# Fitting a nanobody to a tetratricopeptide repeat protein

The site on this tetratricopeptide repeat protein from Actinomycetes mixes oily and charged chemistry. Its helices display aromatic rings and leucines beside acids and arginines, so a binder must cover the hydrophobic patches without burying a charge that has no partner. All structures and binding effects here are computed, and none of these nanobodies has been made or assayed.

Target sequence: MFNPDVISSLALDWTGDPYGRFRWAEGLFAQKKYREAARELQALIAEVSDDLDVRHGLLDARLLLARAQYHAAHLTRAEETCRQILADHPTEAYAALLLGRSLERQSRRDEAALVMARARALGAEV

Starting nanobody: QVQLQESGGGLVQAGGSLRLSCAASGRTLSFNYMGWYRQAPGKERELVATIYRGGLIGYADSVRGRFTIARDNAKNTVYLQMNSLNPEDTAVYYCNALRYDMMGDEEYDYWGQGTQVTVSS

Structure prediction before any mutation:
Amino acid sequence: MFNPDVISSLALDWTGDPYGRFRWAEGLFAQKKYREAARELQALIAEVSDDLDVRHGLLDARLLLARAQYHAAHLTRAEETCRQILADHPTEAYAALLLGRSLERQSRRDEAALVMARARALGAEV
Amino acid sequence: QVQLQESGGGLVQAGGSLRLSCAASGRTLSFNYMGWYRQAPGKERELVATIYRGGLIGYADSVRGRFTIARDNAKNTVYLQMNSLNPEDTAVYYCNALRYDMMGDEEYDYWGQGTQVTVSS
């Protein structure tokens, strides 16, 4: 049976300013303003991450940050963000996929192949 | 082909509760986002509640504290528990889901047909 109290407690409601800032960054990303989206997300993550109870809610913001960095061609930053995501969320297939693609665009084919195999094992379609 | 099917709408007295469900049919897809929108007659469609795959949740101010969104990823199903309903909640409620491709370049946006919720005074 659905238990809304448990899910709300675990998900941490980013009501008000932090949620609005995340939605703003999504809008920037949709307009292909990738550098601006990344800047907003970096600031948001830095301001919220001081609270350990909020850390599990940072996955969505970190994933969008990595996407924005990748599309802005900030490939070393995208790689770093993906590795940070995987350190906290080892089974996040999308982060592994994006890491592998970042390495491919950096012409690091052997490293990318290892990470792409990891992404496939986690269920990502490559 | 992914299709979203809402259920659980209906007529309820003010102060009552309803639970909406939205199930995704089709091959197993991991949606990055699922949520609920509503549209009352003569008004623009508005966001009600969202839930992201990482657990981020957002609510419209008008429903905060009364509505609860939850997601069952194994069933590709999202729920909206609506408590303390008032006549201003009367609307067609739409389920929405968003999936990114594996590169994250393209977004695939899915909408249900809608389910009517009517709150009588």
């Amino acid at each position: 049976m659905f238990n809304p109290d448990v899910i709300s407690s675990l998900a941490l409601d980013w009501t008000g300013d932090p949620y609005g800032r995340f939605r703003w960054a999504e809008g920037l990303f949709a307009q292909k303003k990738y550098r601006e989206a990344a800047r907003e997300l970096q600031a948001l993550i830095a301001e919220v991450s001081d609270d350990l109870d909020v850390r599990h809610g940072l996955l969505d913001a970190r994933l969008l940050l990595a996407r924005a960095q990748y599309h802005a061609a900030h490939l070393t930053r995208a790689e770093e963000t993906c590795r940070q995501i995987l350190a906290d969320h080892p089974t996040e297939a999308y982060a592994a996929l994006l890491l592998g693609r970042s390495l491919e665009r950096q012409s690091r084919r052997d490293e990318a192949a290892l990470v792409m195999a990891r992404a496939r094992a986690l269920g990502a379609e490559v | 082909q992914v299709q979203l099917q809402e259920s659980g709408g209906g007529l309820v007295q003010a102060g009552g509760s309803l639970r909406l469900s939205c199930a995704a049919s089709g091959r197993t897809l991991s949606f990055n986002y699922m949520g609920w929108y509503r549209q009352a007659p003569g008004k623009e469609r508005e966001l009600v509640a969202t839930i992201y795959r990482g657990g981020l949740i957002g609510y419209a101010d008008s429903v905060r504290g009364r509505f609860t969104i939850a997601r069952d990823n194994a069933k590709n199903t999202v729920y909206l528990q609506m408590n303390s309903l008032n006549p201003e909640d009367t609307a067609v409620y739409y389920c929405n889901a968003l999936r990114y491709d594996m590169m994250g370049d393209e977004e695939y946006d899915y909408w249900g047909q809608g389910t009517q919720v009517t709150v009588s005074s």

Residues are numbered sequentially along each chain, without an antibody numbering scheme. At the start, the binder's CDR2 loop sits against target Phe22, Glu26 and Asp60, while CDR3 reaches target Arg67, His71, Leu97 and Arg101. Each mutant is built on the best design so far and compared with it.

## 1. Tyr52Arg, Arg53Ile and Met102Ile

This mutant ranks higher and becomes the best design so far. In CDR2, Arg52 turns a hydrogen bond with target Glu26 into a salt bridge, despite the like charge of target Arg23 nearby. Ile53 gives up a salt bridge to target Glu92, but packs against target Tyr94 and hydrogen-bonds through its backbone to Asp60. In CDR3, Ile102 keeps the contact with target Leu97. The pose shifts, and no single edit can take the credit.

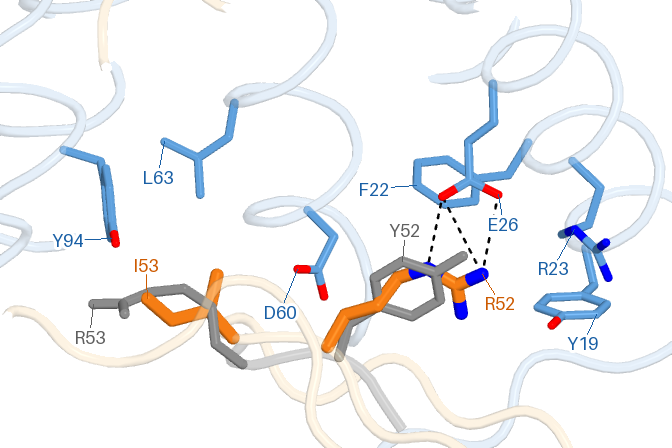
Tyr52Arg and Arg53Ile near target Phe22, Glu26, Asp60 and Tyr94, with old side chains gray, new ones orange and target residues blue. Only one of the repeated predictions is pictured each time, with dashes for its possible hydrogen bonds; the description keeps to bonds found in a majority of the models.

## 2. Tyr33Asn

The edit is expected to help and is carried forward. In CDR1, Tyr33 has no steady contact and Asn33 only grazes target Glu26, so the benefit is probably indirect. The binder resettles: its Leu29 and Ser30 let go, while its Phe31 lands on the hydrophobic patch of target Ala93, Tyr94 and Leu97.

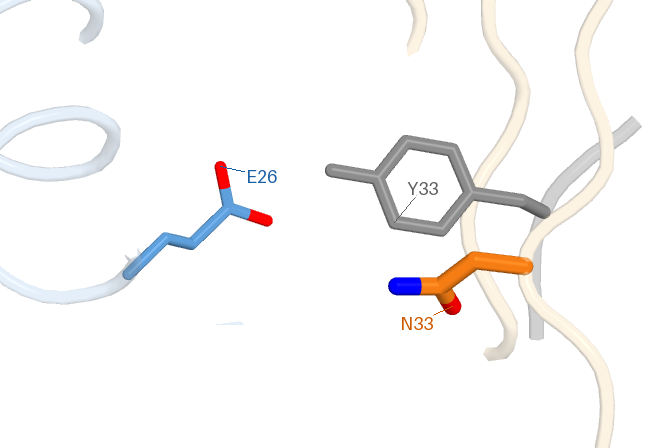
Tyr33Asn with target Glu26.

## 3. Ile102Met

The ranking is essentially unchanged, and Ile102 stays. Methionine loses the packing against target Tyr70 and Arg101 but still covers Tyr94, Leu97 and Leu98. Either hydrophobic side chain seems adequate for this patch.

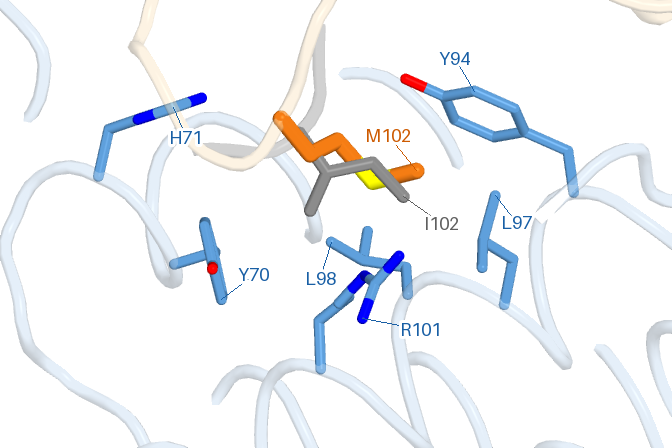
Ile102Met among target Tyr70, Tyr94, Leu97, Leu98 and Arg101.

## 4. Arg27Gly and Ile102Pro

This pair ranks lower and is dropped. Gly27 in CDR1 loses only a faint contact with target Glu125, and Pro102 covers the same residues that methionine does. However, the pose moves and binder Phe31 leaves its patch, which may explain the cost. Glycine loosens a backbone and proline restricts it, so either could reshape a loop.

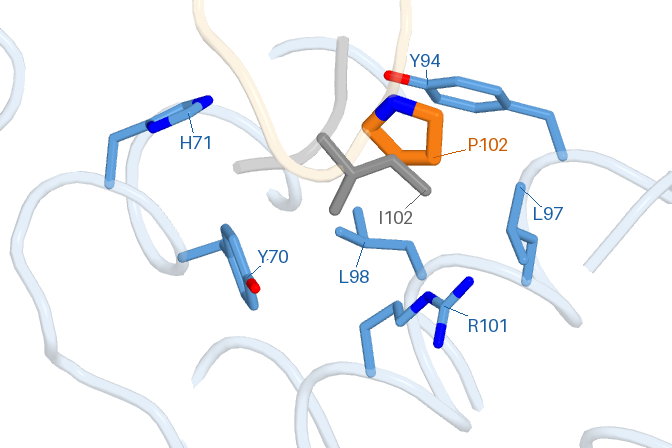
Ile102Pro near target Tyr94, Leu97 and Leu98.

## 5. Arg52Val, Gly54Tyr and Ile102His

Together these are expected to hurt badly, and no reliable pose emerges. Valine cannot form the salt bridge to target Glu26. Tyrosine adds bulk where the backbone of Gly54 binds target Asp60, and histidine brings polarity to a hydrophobic patch. Any of these could contribute.

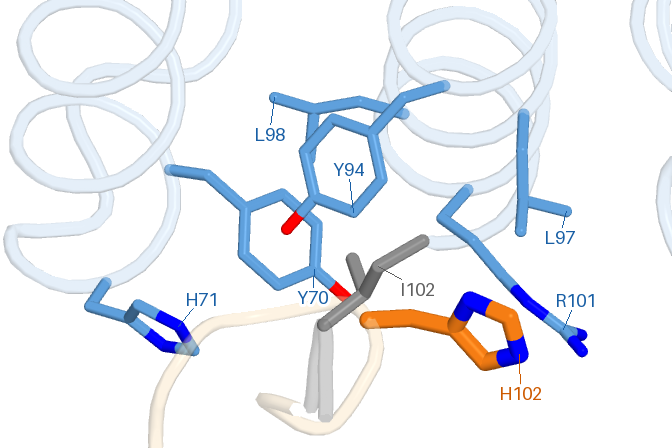
Ile102His, laid onto the earlier design's pose, near target Tyr94, Leu97 and Leu98.

## 6. Leu56Asn, Arg99His and Asp101Asn

The mutant ranks far lower. In CDR2, Asn56 keeps the backbone hydrogen bond to target Asp60 but loses leucine's packing against target Tyr19 and Phe22. The two edited CDR3 residues make only marginal contacts beforehand, so uncovering those rings is the likeliest cause.

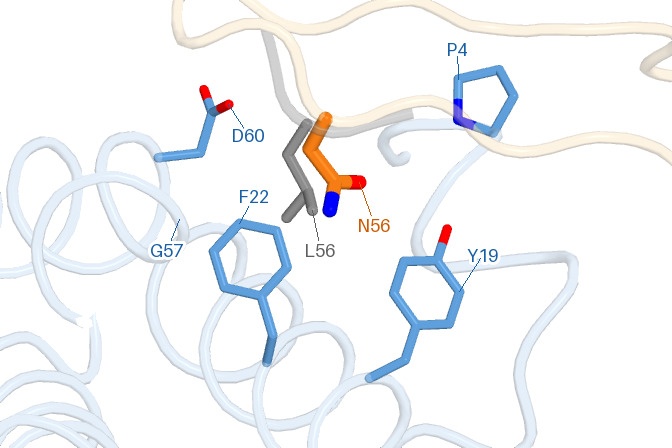
Leu56Asn with target Tyr19, Phe22 and Asp60.

## 7. Arg52Lys and Leu56Val

These conservative edits are expected to hurt severely, and the model cannot place the binder with confidence. Lysine keeps the charge but lacks the flat guanidinium group of Arg52, a residue that engages both target Tyr19 and Glu26. Valine has less reach than leucine toward target Phe22. The two effects cannot be separated.

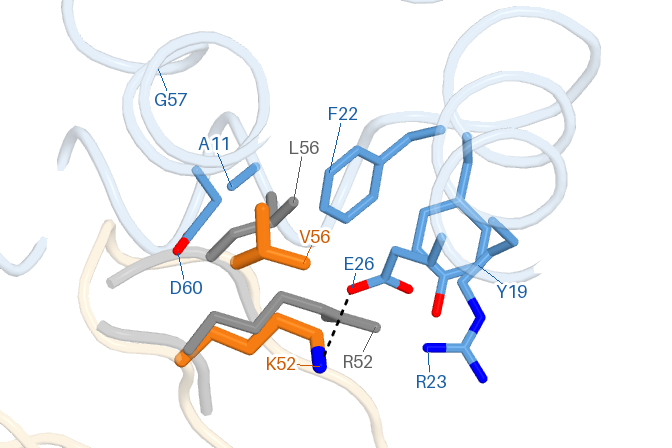
Leu56Val and Arg52Lys near target Tyr19, Phe22, Glu26 and Asp60.

## 8. Asp101Glu, Gly104Leu and Asp105Ser

The mutant ranks about level and is not kept. All three original CDR3 residues only brush the target. Glu101 and Leu104 make no steady contact, while Ser105 hydrogen-bonds to target Tyr34 and packs against His71. New contacts evidently need not bring a net gain.

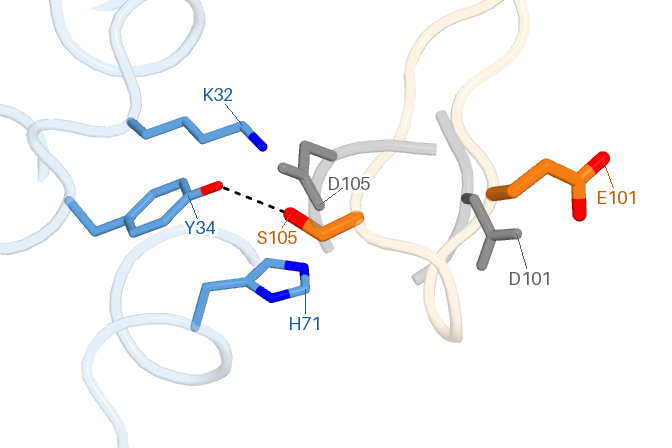
Asp105Ser and Asp101Glu near target Lys32, Tyr34 and His71.

## 9. Arg27Gln, Phe31Trp and Tyr100Asp

No real change is predicted, so the best design so far stands. Gln27 remains peripheral, and Trp31 covers the same patch as phenylalanine. In CDR3, Asp100 replaces packing against target Arg67 with a salt bridge and hydrogen-bonds to target Tyr94. The cost of stripping water from the acid may offset these bonds.

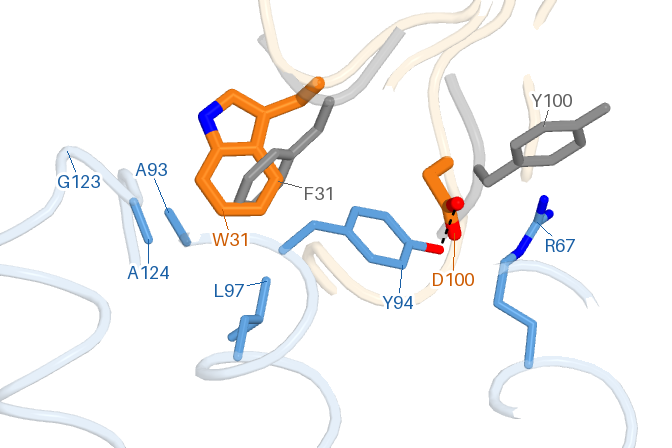
Phe31Trp and Tyr100Asp with target Arg67, Ala93, Tyr94, Leu97 and Ala124.

## 10. Met103Phe

The edit is expected neither to help nor to hurt, and Met103 stays. Where methionine skims target Tyr70, the ring packs against target Leu97 and Arg101. Its neighbour in CDR3, Ile102, loses contact with Tyr70, so gain and loss may cancel.

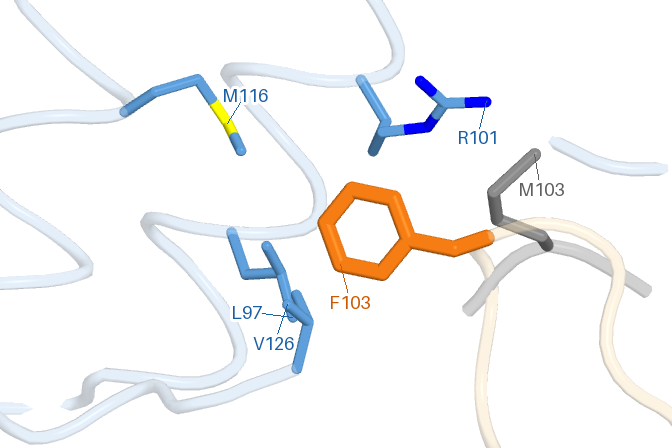
Met103Phe near target Leu97 and Arg101, with the old binder laid onto the new pose.

## 11. Phe31Tyr

Tyrosine ranks lower and is set aside. The ring still meets target Tyr94, Leu97 and Ala124, but no longer Ala93. Since the larger tryptophan is tolerated in mutant 9, the trouble is more plausibly the hydroxyl than size alone.

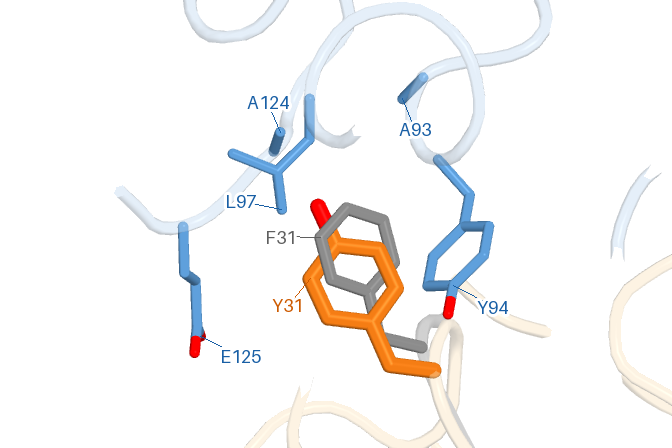
Phe31Tyr against target Ala93, Tyr94, Leu97 and Ala124.

## 12. Arg52Tyr and Met103Phe

This combination is expected to hurt. Tyr52 packs against target Phe22, Glu26 and Asp60, but an ordinary hydrogen bond replaces the salt bridge to Glu26, and the bond to target Tyr19 disappears. Phe103 contacts target Arg101 and Val126. Because Met103Phe alone is neutral, the loss points to position 52.

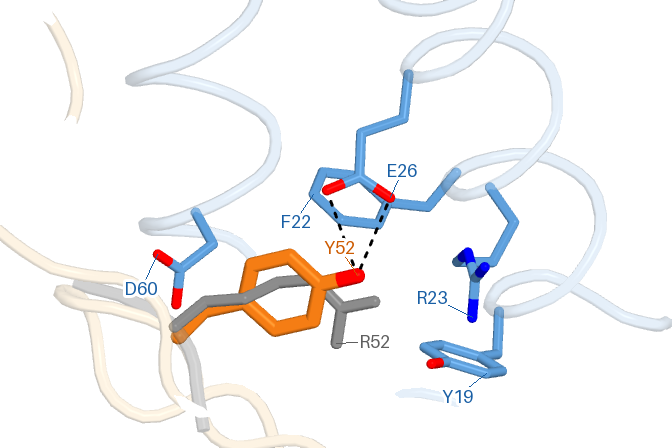
Arg52Tyr with target Tyr19, Phe22, Glu26 and Asp60.

## 13. Arg52Val and Leu56Val

The double valine mutant ranks far lower, with no dependable pose. Both edits shorten side chains that cover target Tyr19 and Phe22, and the partner for target Glu26 is gone. CDR2 probably loses much of its hold.

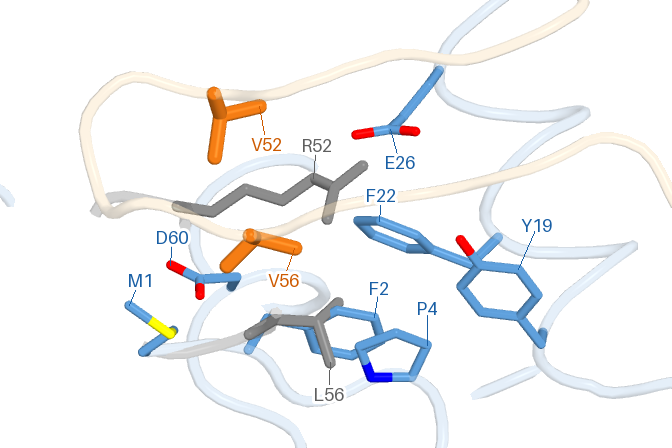
Leu56Val and Arg52Val near target Tyr19, Phe22, Glu26 and Asp60.

## 14. Arg52Asp and Tyr59Leu

These edits are expected to hurt greatly and leave the pose uncertain. Binder Tyr59 has no steady contact to lose, so suspicion falls on Asp52, which would put a negative charge near target Glu26 and Asp60.

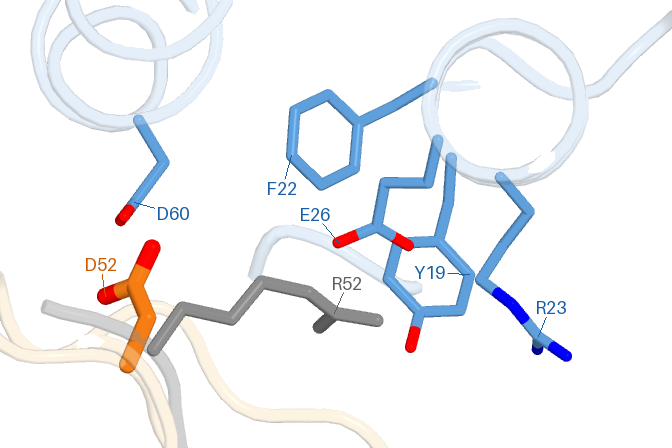
Arg52Asp, laid onto the earlier design's pose, near target Tyr19, Glu26 and Asp60.

## 15. Leu56Trp, Arg99Lys and Met103Tyr

The result ranks far lower. Trp56 keeps leucine's contacts and adds target Pro18 and Gly57. Lys99 makes no steady contact, and Tyr103 hydrogen-bonds to target Arg101. Yet the pose shifts, and binder Ile53 loses both target Asp60 and Tyr94. The bulky indole may be prying CDR2 out of place, though it is not tested alone.

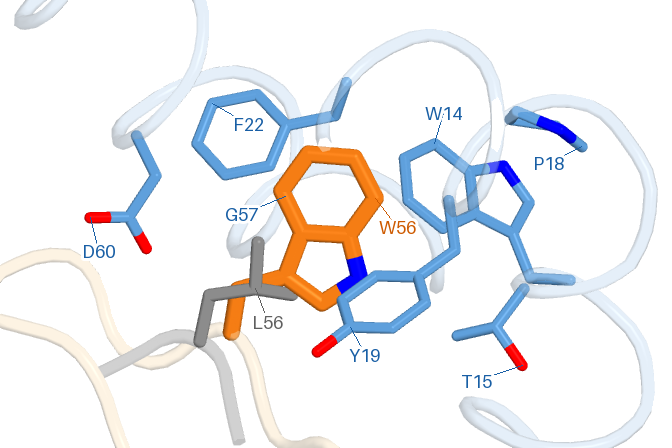
Leu56Trp with target Pro18, Tyr19, Phe22, Gly57 and Asp60.

## 16. Ile57Ala and Tyr100Glu

This mutant ranks higher, and both edits join the best design so far. Ile57 in CDR2 hardly reaches the target, whereas Ala57 forms a backbone-to-backbone hydrogen bond with target Leu12, perhaps because a small side chain allows a closer approach. Glu100 only grazes target Tyr94, but as Tyr100 leaves target Arg67, binder Asp101 forms a salt bridge there and hydrogen-bonds to target His71. Either edit, or both, may be responsible.

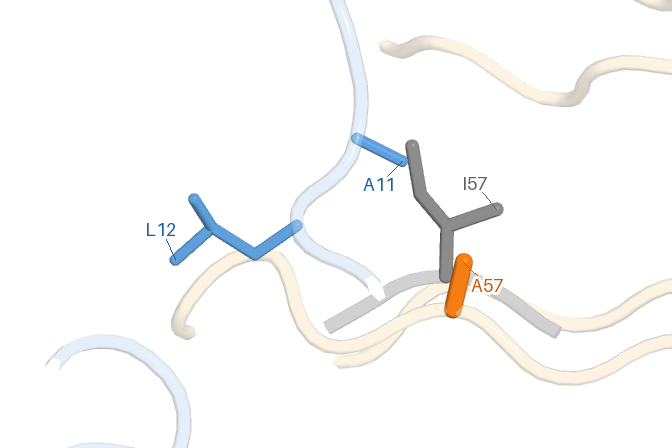
Ile57Ala beside target Ala11 and Leu12.

## 17. Ile53Lys

This single edit is expected to hurt badly and is discarded. Lysine gains a salt bridge to target Glu92, but loses the packing against target Leu63 and Tyr94 and the backbone bond to Asp60. As the pose shifts, binder Glu100 takes over target Arg67 from Asp101, which also loses target His71. The new charge pairs apparently cannot replace a well-seated hydrophobic side chain.

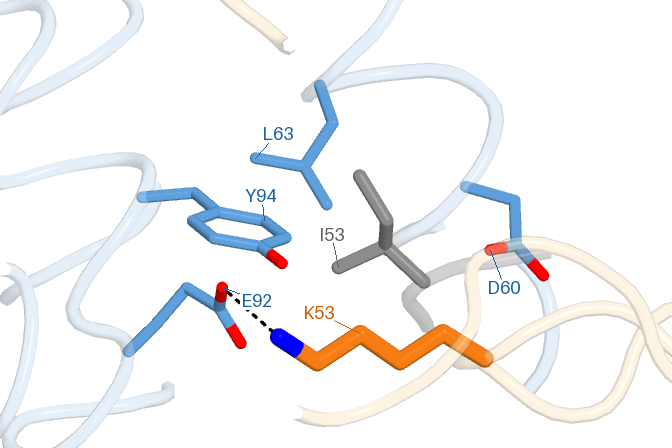
Ile53Lys with target Asp60, Leu63, Glu92 and Tyr94.

## What this target wants from a binder

Mutant 16 is the best design overall. It ranks far higher than the start, has a confidently predicted interface, and carries Tyr33Asn, Tyr52Arg, Arg53Ile, Ile57Ala, Tyr100Glu and Met102Ile.

Final nanobody: QVQLQESGGGLVQAGGSLRLSCAASGRTLSFNNMGWYRQAPGKERELVATIRIGGLAGYADSVRGRFTIARDNAKNTVYLQMNSLNPEDTAVYYCNALREDIMGDEEYDYWGQGTQVTVSS

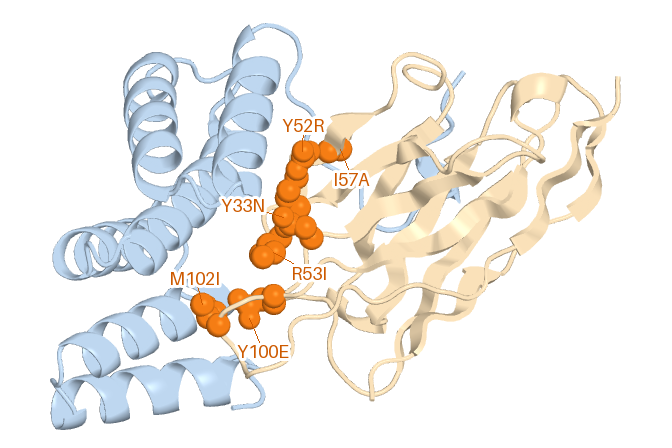
The whole final complex, with the target pale blue, the binder pale orange and the side chains that differ from the start as orange spheres.

The predictions favor a closely fitted CDR2, with backbone from positions 53 to 56 hydrogen-bonding to target Asp60. They favor arginine at 52 for target Glu26 and Tyr19, isoleucine at 53 for target Leu63 and Tyr94, and leucine at 56 for target Trp14, Tyr19 and Phe22. The favored design also keeps glycines at 54 and 55 and has a small residue at 57, beside target Leu12.

Around target Tyr94 and Leu97, the predictions favor phenylalanine or perhaps tryptophan at binder position 31, and isoleucine or methionine at 102. Asparagine at 33 seems to help by letting Phe31 settle there, while binder Asp101 supplies an acid for target Arg67 and His71.

The predictions argue against tyrosine at 31, lysine at 53, and replacing Arg52 or Leu56, although those last two are changed only alongside other edits. Above all, they disfavor extra contacts that come at the price of unseating CDR2.